The target was a post-transcriptional regulator from Traorella, possibly a single domain of the full protein. Its binding site combined a loop near the N-terminus with a largely helical C-terminal region, in which hydrophobic side chains lay among acidic ones.

Target sequence: MDSKLQHQIELAIAIKTSQLQRCDLKSITEQHVRDTLYGSVWKNRPPKTFSKAVDDIFKITVNEIVAYLSSQAIILGGQMDESELDALIGEYSW

Starting antibody Fv: VH: EVQLVQSGAEVKKPGASVKVSCKASGYTSTGLKVYWVRQAPGQGLEWIGEILLVLDEINFNEKFKSRATLTVDTSTSTAYLELSSLRSEDTAVYYCARGAVMKYWGQGTLVTVSS VL: DIQMTQSPSSLSASVGDRVTITCKASQNINNKLAWFQQKPGKAPKGLIYSASKLLSGVPSRFSGSGSGTDFTLTISSLQPEDFATYYCQQYYSLPRTFGQGTKVEIK

Here is the predicted structure of the unmutated complex.
């Protein structure tokens, strides 16, 4: 685990988070973005290159973050049917 | 079965504040959003604001932003709307709604503002 | 703010009729439109989201169509319990805004 590479990934996450806060939802944190990347985007598809990792980070959307966090809430204790989750995600896909 | 039960009717004087409660029952996650909407007598519906719980993201209709506070007590599954500096035009039925795209609605709370 | 204009303001129809209500947005809202039913003295009830998708538990006689600025709610065979006021709502941008409502009366 290269600490310089990990530091550059964390910087990209911070930059993306600032963009999401400015343009989409002010309450998004770096941890929300990190959780979505490692828990969803990269879970079964880890990036093979730093260039791919950065591209994945900057492609993240607010609706992907909402979808991941909402699905985790369902797994951990919430009860929401698939049509309600679909409707919720749709509120954040513009 | 999801049920939203709101606090009882209120009569207030201009300049006062009101705090309306909305308790959800049913599954522990009754939806990940809480919305507030009002309806003046004989009128249509007006969105006041909402909370996206997974992010603690609160958004208001600009019309109410300076006078409204939205909170949620997750331990009791109760949401609150507080509206201050009441005026006669704030007389309305106040509804909470939960679930995506306002799927579930409370019974409404009549707030009457009169001098 | 995005203005939502419904037409007609009211209509009368017989049981079994096909009823159509329209909703026009002042600007493009893609498919971010919901429909609600409100019976007298009751809270509203959601019917449709994303312009055309039925919420669970909504009778199949209700359908929605449209995208962009022009939207339609259709009741294929009006039933006595469909006597209500119907509202559209856009959720493309904040603030969420509702149409002024369409009152459906049974002859």
């Amino acid at each position: 685990m290269d600490s310089k590479l990990q530091h550059q990934i964390e910087l990209a996450i911070a930059i993306k988070t600032s963009q999401l806060q400015r343009c989409d939802l002010k309450s998004i944190t770096e941890q929300h973005v990190r959780d979505t990347l490692y828990g969803s985007v990269w879970k079964n598809r880890p990036p093979k290159t730093f260039s791919k990792a950065v591209d994945d980070i900057f492609k993240i959307t607010v609706n992907e973050i909402v979808a991941y966090l909402s699905s985790q809430a369902i797994i951990l204790g919430g009860q929401m049917d698939e049509s309600e989750l679909d409707a919720l995600i749709g509120e954040y896909s513009w | 079965e999801v049920q939203l039960v709101q606090s009882g009717a209120e009569v207030k004087k201009p300049g006062a504040s009101v705090k309306v409660s909305c308790k959800a029952s049913g599954y522990t996650s009754t939806g990940l959003k809480v919305y507030w909407v009002r309806q003046a007598p004989g009128q249509g519906l007006e969105w006041i604001g909402e909370i996206l719980l997974v992010l603690d993201e609160i958004n208001f209709n600009e019309k109410f932003k300076s006078r409204a506070t939205l909170t949620v007590d997750t331990s009791t599954s109760t949401a609150y709307l507080e509206l201050s500096s009441l005026r006669s035009e704030d007389t309305a039925v106040y509804y909470c709604a939960r679930g995506a795209v306002m799927k579930y609605w409370g019974q409404g709370t009549l707030v009457t503002v009169s001098s | 703010d995005i203005q939502m204009t419904q037409s007609p303001s009211s209509l009368s129809a017989s049981v079994g009729d096909r009823v159509t209500i329209t909703c026009k947005a002042s600007q493009n809202i893609n498919n971010k439109l919901a429909w609600f039913q409100q019976k007298p003295g009751k809270a509203p009830k959601g019917l449709i989201y994303s312009a055309s998708k039925l919420l669970s538990g909504v009778p199949s006689r209700f359908s929605g169509s449209g995208s962009g600025t022009d939207f339609t709610l259709t009741i294929s065979s009006l039933q006595p319990e469909d006597f209500a006021t119907y509202y559209c709502q856009q959720y493309y941008s904040l603030p969420r805004t509702f149409g002024q409502g369409t009152k459906v009366e049974i002859k």

Numbering is sequential along each chain. Antibody residues are marked heavy or light, and unmarked residues belong to the target. All structures and outcomes described here were computed and remain unverified by experiment.

In the starting model, heavy CDR-H2 met the L25–I28 loop, L69 and Y92, while CDR-H1 reached S70, M80 and L88. CDR-H3 and the light chain lay along the S83–Y92 helix. Each candidate was built from, and compared with, the template, meaning the best design up to that point.

After heavy T28H, heavy V54Y and light K32N, predicted binding was much weaker. In the template, heavy T28 had hydrogen-bonded to the G77 backbone, heavy V54 had rested against L69, and light K32 had bonded to G90 and S93. The candidate could not be placed reliably, so crowding by the rings and the shorter reach of asparagine remained only possible causes.

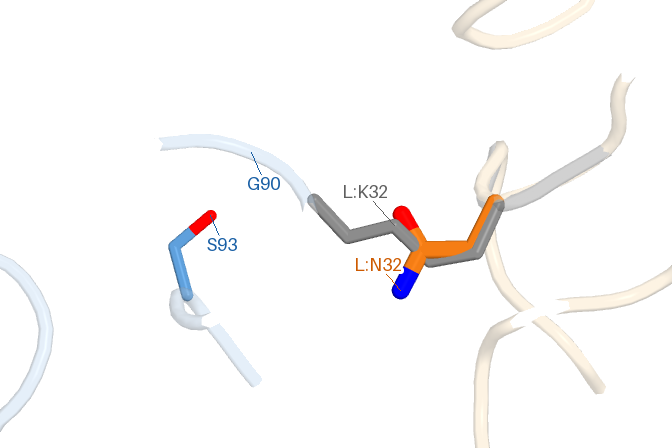
Light K32N near target G90 and S93, overlaid on the template pose, with the old side chain gray, the new one orange and target residues blue. Each close-up shows one of several predicted models, with close polar atoms joined by dashes; a bond that most other predictions lack is treated as absent in the text.

Heavy E57D with heavy G99N was flagged as leaving predicted affinity about unchanged. The shorter aspartate still touched L25 and S27 but lost the K26 salt bridge and the bonds to the loop backbone. Heavy N99 added hydrogen bonds to D81 and E84, which glycine had scarcely approached. Gains and losses may have cancelled, and the template was kept.

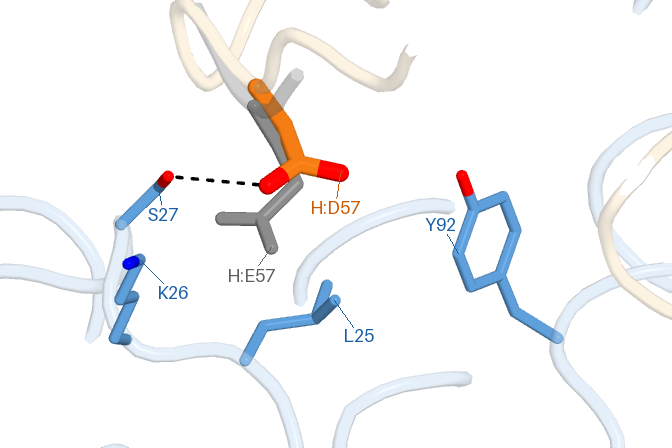
Heavy E57D with target L25, K26, S27 and Y92.

Heavy L52G, heavy G99Y and light Y49H yielded a binder expected to grip far less firmly, with no dependable pose. Glycine removed the side chain that had lain against Y92, and tyrosine added bulk near E84. Histidine may also have replaced light Y49 poorly, since that residue had covered D86 and A87 and hydrogen-bonded to S83 and D86.

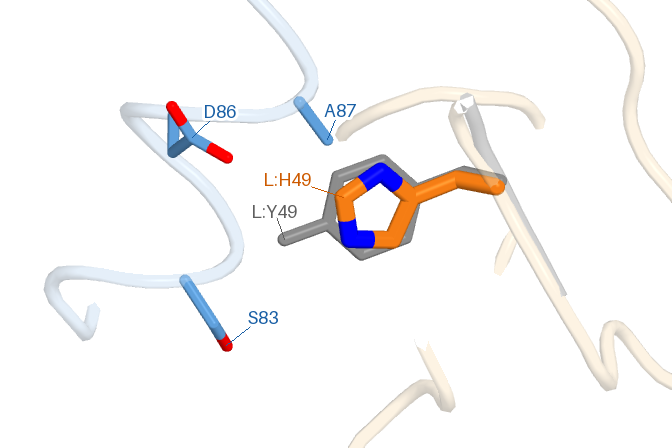
Light Y49H overlaid on the template pose, with target S83, D86 and A87.

The modelled effect of heavy S29N, L55I and D56G on target engagement was an improvement. Heavy N29 reached G77, whereas serine had made no lasting contact. Heavy I55 preserved the nonpolar contacts with I28, H32 and L69 and added S27, while heavy position 56 stayed peripheral. A closer fit at both spots was a plausible explanation, and all three mutations entered the template.

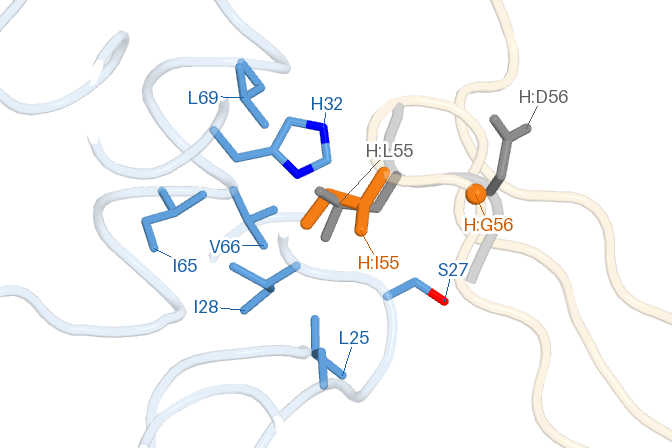
Heavy L55I and D56G with target S27, I28, H32, L69 and neighbouring residues.

Binding after heavy T30S, heavy N59Y and light K53R was predicted to be weaker. Arginine maintained the D86 salt bridge, heavy Y59 gained contact with L25, and heavy S30 merely grazed A73. However, heavy L32 lost L88, heavy I55 lost L69, and the heavy I58 backbone no longer bonded to K26. These indirect losses may have outweighed the new packing.

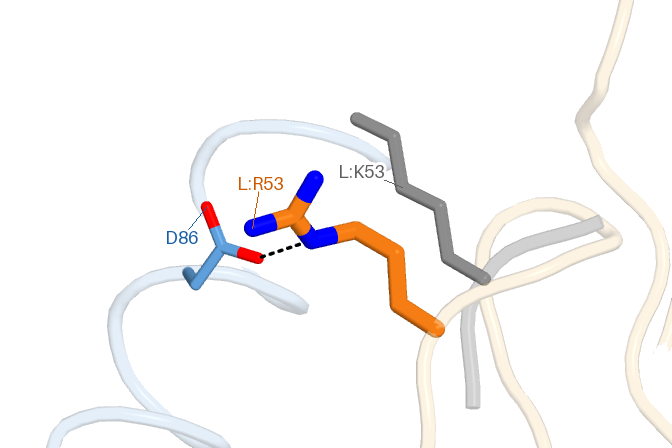
Light K53R with target D86.

Heavy Y27N with heavy V101W raised a flag for a predicted loss of affinity. Tryptophan retained valine's contacts with A87 and E91 and extended to G90, while heavy N27 gave up a marginal contact with E84. Heavy K103 lost its salt bridge to D81, and heavy A100 its packing against E84, suggesting that the large indole had shifted CDR-H3.

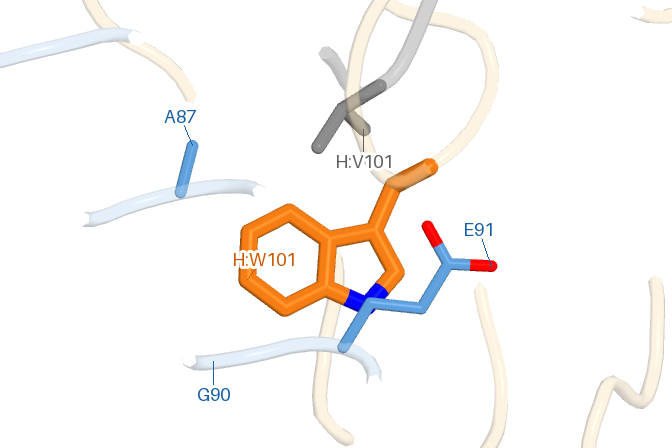
Heavy V101W with target A87, G90 and E91.

Heavy G56L and light Y92L gave a binder computed to hold about as firmly as the template, and they were not adopted. Leucine, like glycine, only brushed S27, so its extra bulk apparently had little to do. Light L92 largely surrendered the ring's contact with W94, and heavy I55 exchanged I28 and L69 for L25, without evident net cost.

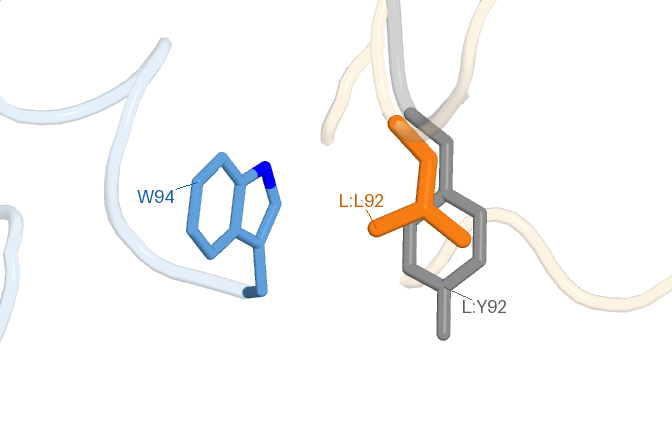
Light Y92L with target W94.

With heavy E50L, light S56V and light R96N, modelled engagement was sharply reduced and the binding position became uncertain. Leucine removed a negative charge near E91, which might have relieved repulsion, but asparagine removed the salt bridge from light R96 to that same glutamate. Light S56 had been only loosely associated with D81 and S83, making the lost bridge a likelier, though unisolated, cause.

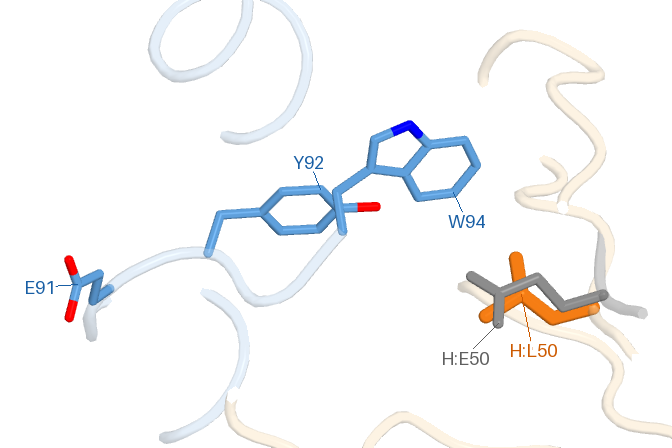
Heavy E50L with target E91, Y92 and W94.

Following heavy G31S, G99N and V101G, predicted binding was stronger. Heavy N99 hydrogen-bonded to E84, heavy S31 made no stable contact, and heavy G101 relinquished most of valine's interactions with A87 and E91. Light L55 and light S56 newly engaged S83, although light Y49 lost its bond there. A less bulky CDR-H3 tip may have let the helix settle differently, consistent with the earlier tryptophan result. This candidate became the template.

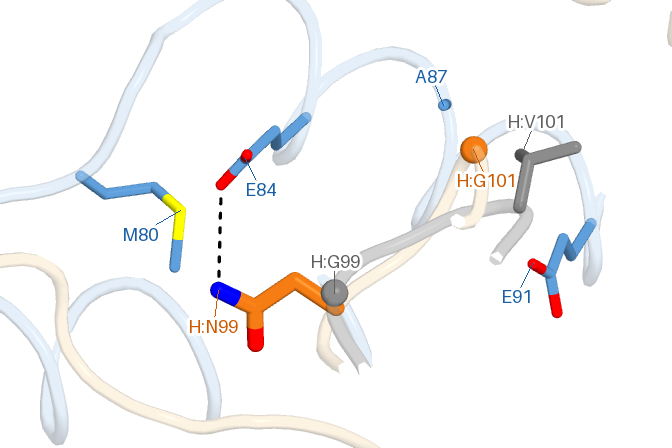
Heavy V101G and G99N with target M80, E84, A87 and E91.

The flag on heavy E57N, light Y49I and light L55S was a large predicted affinity loss, and no convincing complex emerged. Asparagine lacked the charge and length with which heavy E57 had engaged K26 and S27, although shortening to aspartate had been tolerated earlier. The light mutations removed the hydroxyl bonded to D86 and the leucine against S83, so both ends of the interface may have suffered.

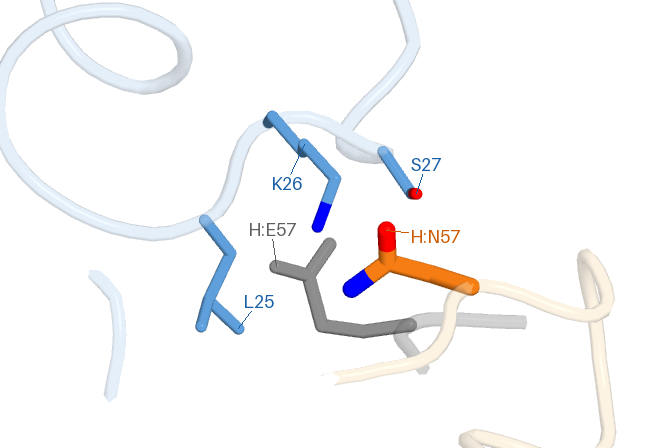
Heavy E57N overlaid on the template pose, with target L25, K26 and S27.

Heavy L32F, heavy K33N and light Y49N produced a binder expected to hold much more loosely, in no well-defined orientation. Phenylalanine may have fitted poorly where leucine had nestled among S70, M80 and L88. Heavy N33 could not reproduce lysine's salt bridge with E91, and light N49 lacked the ring that had covered D86 and A87.

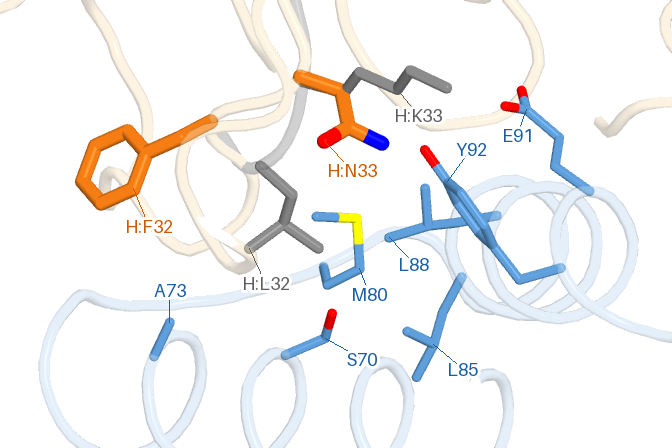
Heavy L32F and K33N overlaid on the template pose, with target S70, M80, L88, E91, Y92 and nearby residues.

For heavy T30W, Y35R and V54I, computed engagement fell steeply and the pose was unresolved. The mutations enlarged side chains that had already touched A73 and L69, and replaced the tyrosine hydrogen-bonded to E91. Arginine could in principle pair with glutamate, but here it may have crowded heavy K33 and light R96.

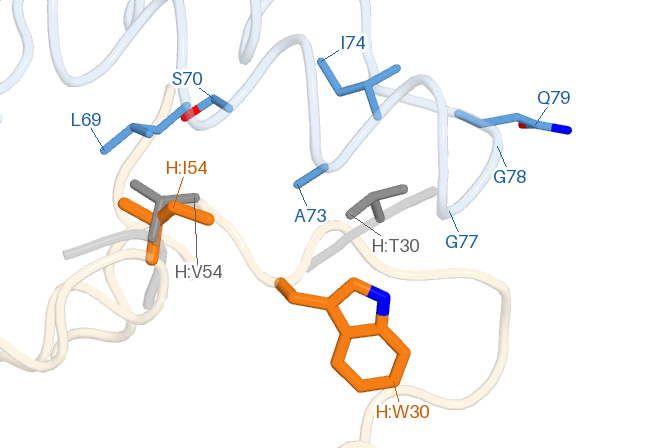
Heavy V54I and T30W with target L69, S70, A73, I74 and G77–Q79.

Binding after heavy L32M and light S56R was predicted to be far weaker, again without a trustworthy pose. Methionine kept the hydrophobicity but not the branched shape of the leucine against M80 and L88. Light S56 had by then formed hydrogen bonds with D81 and S83, and arginine may have been too long for that spot despite its complementary charge.

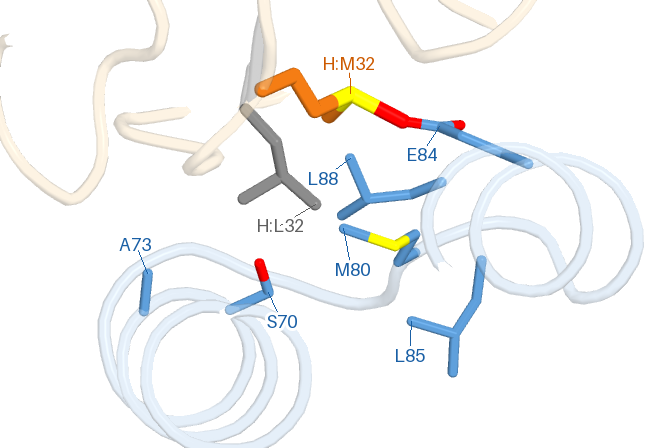
Heavy L32M with target S70, A73, M80, E84, L85 and L88.

Heavy Y35F with heavy L52V was flagged for a severe drop in predicted affinity, leaving the placement in doubt. Both mutations were conservative, yet phenylalanine deleted the hydroxyl bonded to E91 and valine shortened the side chain that had reached Y92. The result suggested that at least one of these features was important.

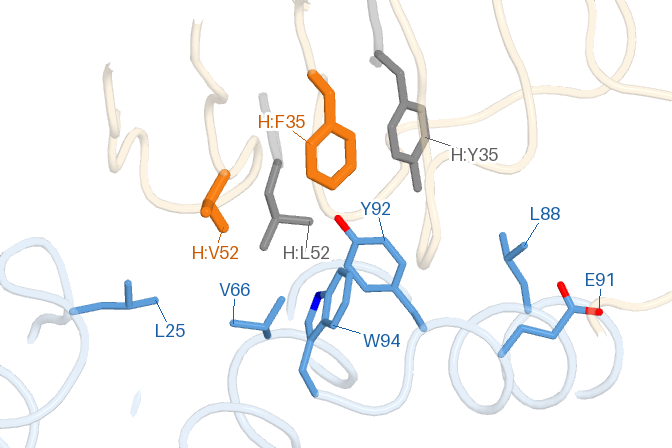
Heavy L52V and Y35F with target L88, E91, Y92, W94 and surrounding residues.

Heavy V34Y and light Y91I yielded a binder predicted to grip more firmly, and both were retained. Heavy position 34 had no persistent target contact before or after, and light I91 lay against E91 as tyrosine had. Light K32 gained a bond to the E91 backbone and contact with W94. The benefit may therefore have been indirect, as the mutated residues' own contacts did not explain it.

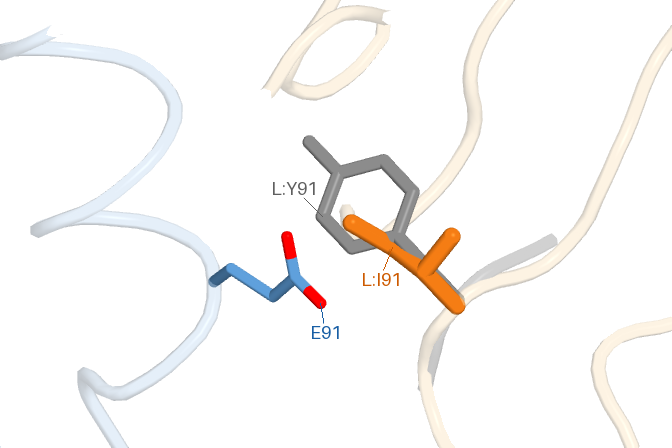
Light Y91I with target E91.

This last candidate was the best overall, with a confidently modelled interface and much stronger predicted binding than the starting design. It carried heavy S29N, G31S, V34Y, L55I, D56G, G99N and V101G, together with light Y91I.

Final antibody Fv: VH: EVQLVQSGAEVKKPGASVKVSCKASGYTNTSLKYYWVRQAPGQGLEWIGEILLVIGEINFNEKFKSRATLTVDTSTSTAYLELSSLRSEDTAVYYCARNAGMKYWGQGTLVTVSS VL: DIQMTQSPSSLSASVGDRVTITCKASQNINNKLAWFQQKPGKAPKGLIYSASKLLSGVPSRFSGSGSGTDFTLTISSLQPEDFATYYCQQIYSLPRTFGQGTKVEIK

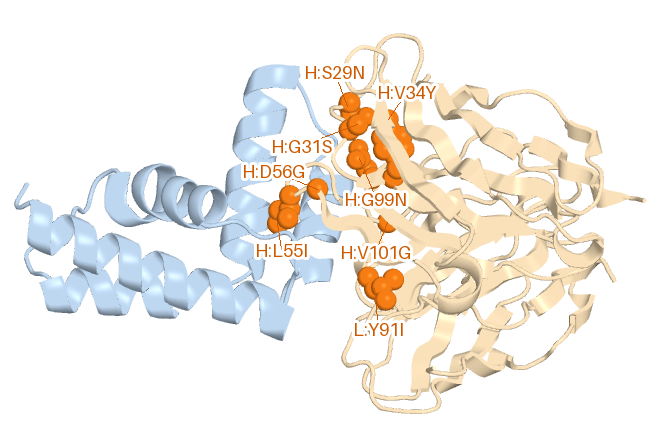
The final complex, with the target pale blue, the binder pale orange and side chains differing from the start shown as orange spheres.

Because mutations were always combined, the preferences at individual positions remained inferences. The predictions favored surrounding E91 with positive charges at heavy K33 and light R96 and a hydroxyl at heavy Y35. They also favored fitted aliphatic side chains: heavy L32 against M80 and L88, heavy L52 against Y92, heavy V54 against L69, and heavy I55 against I28 and H32.

Along the acidic helix, the preferred design offered light Y49 and light K53 to D86, a small hydroxyl at light S56 to D81 and S83, and heavy K103 to D81. Heavy N99 lay against E84, with glycine at heavy position 101, while an acidic side chain at heavy position 57 suited the loop around K26. The predictions argued against adding bulk to CDR-H3, removing the polar partners of E91, or replacing heavy L32, heavy L52 or light Y49, even with chemically similar residues.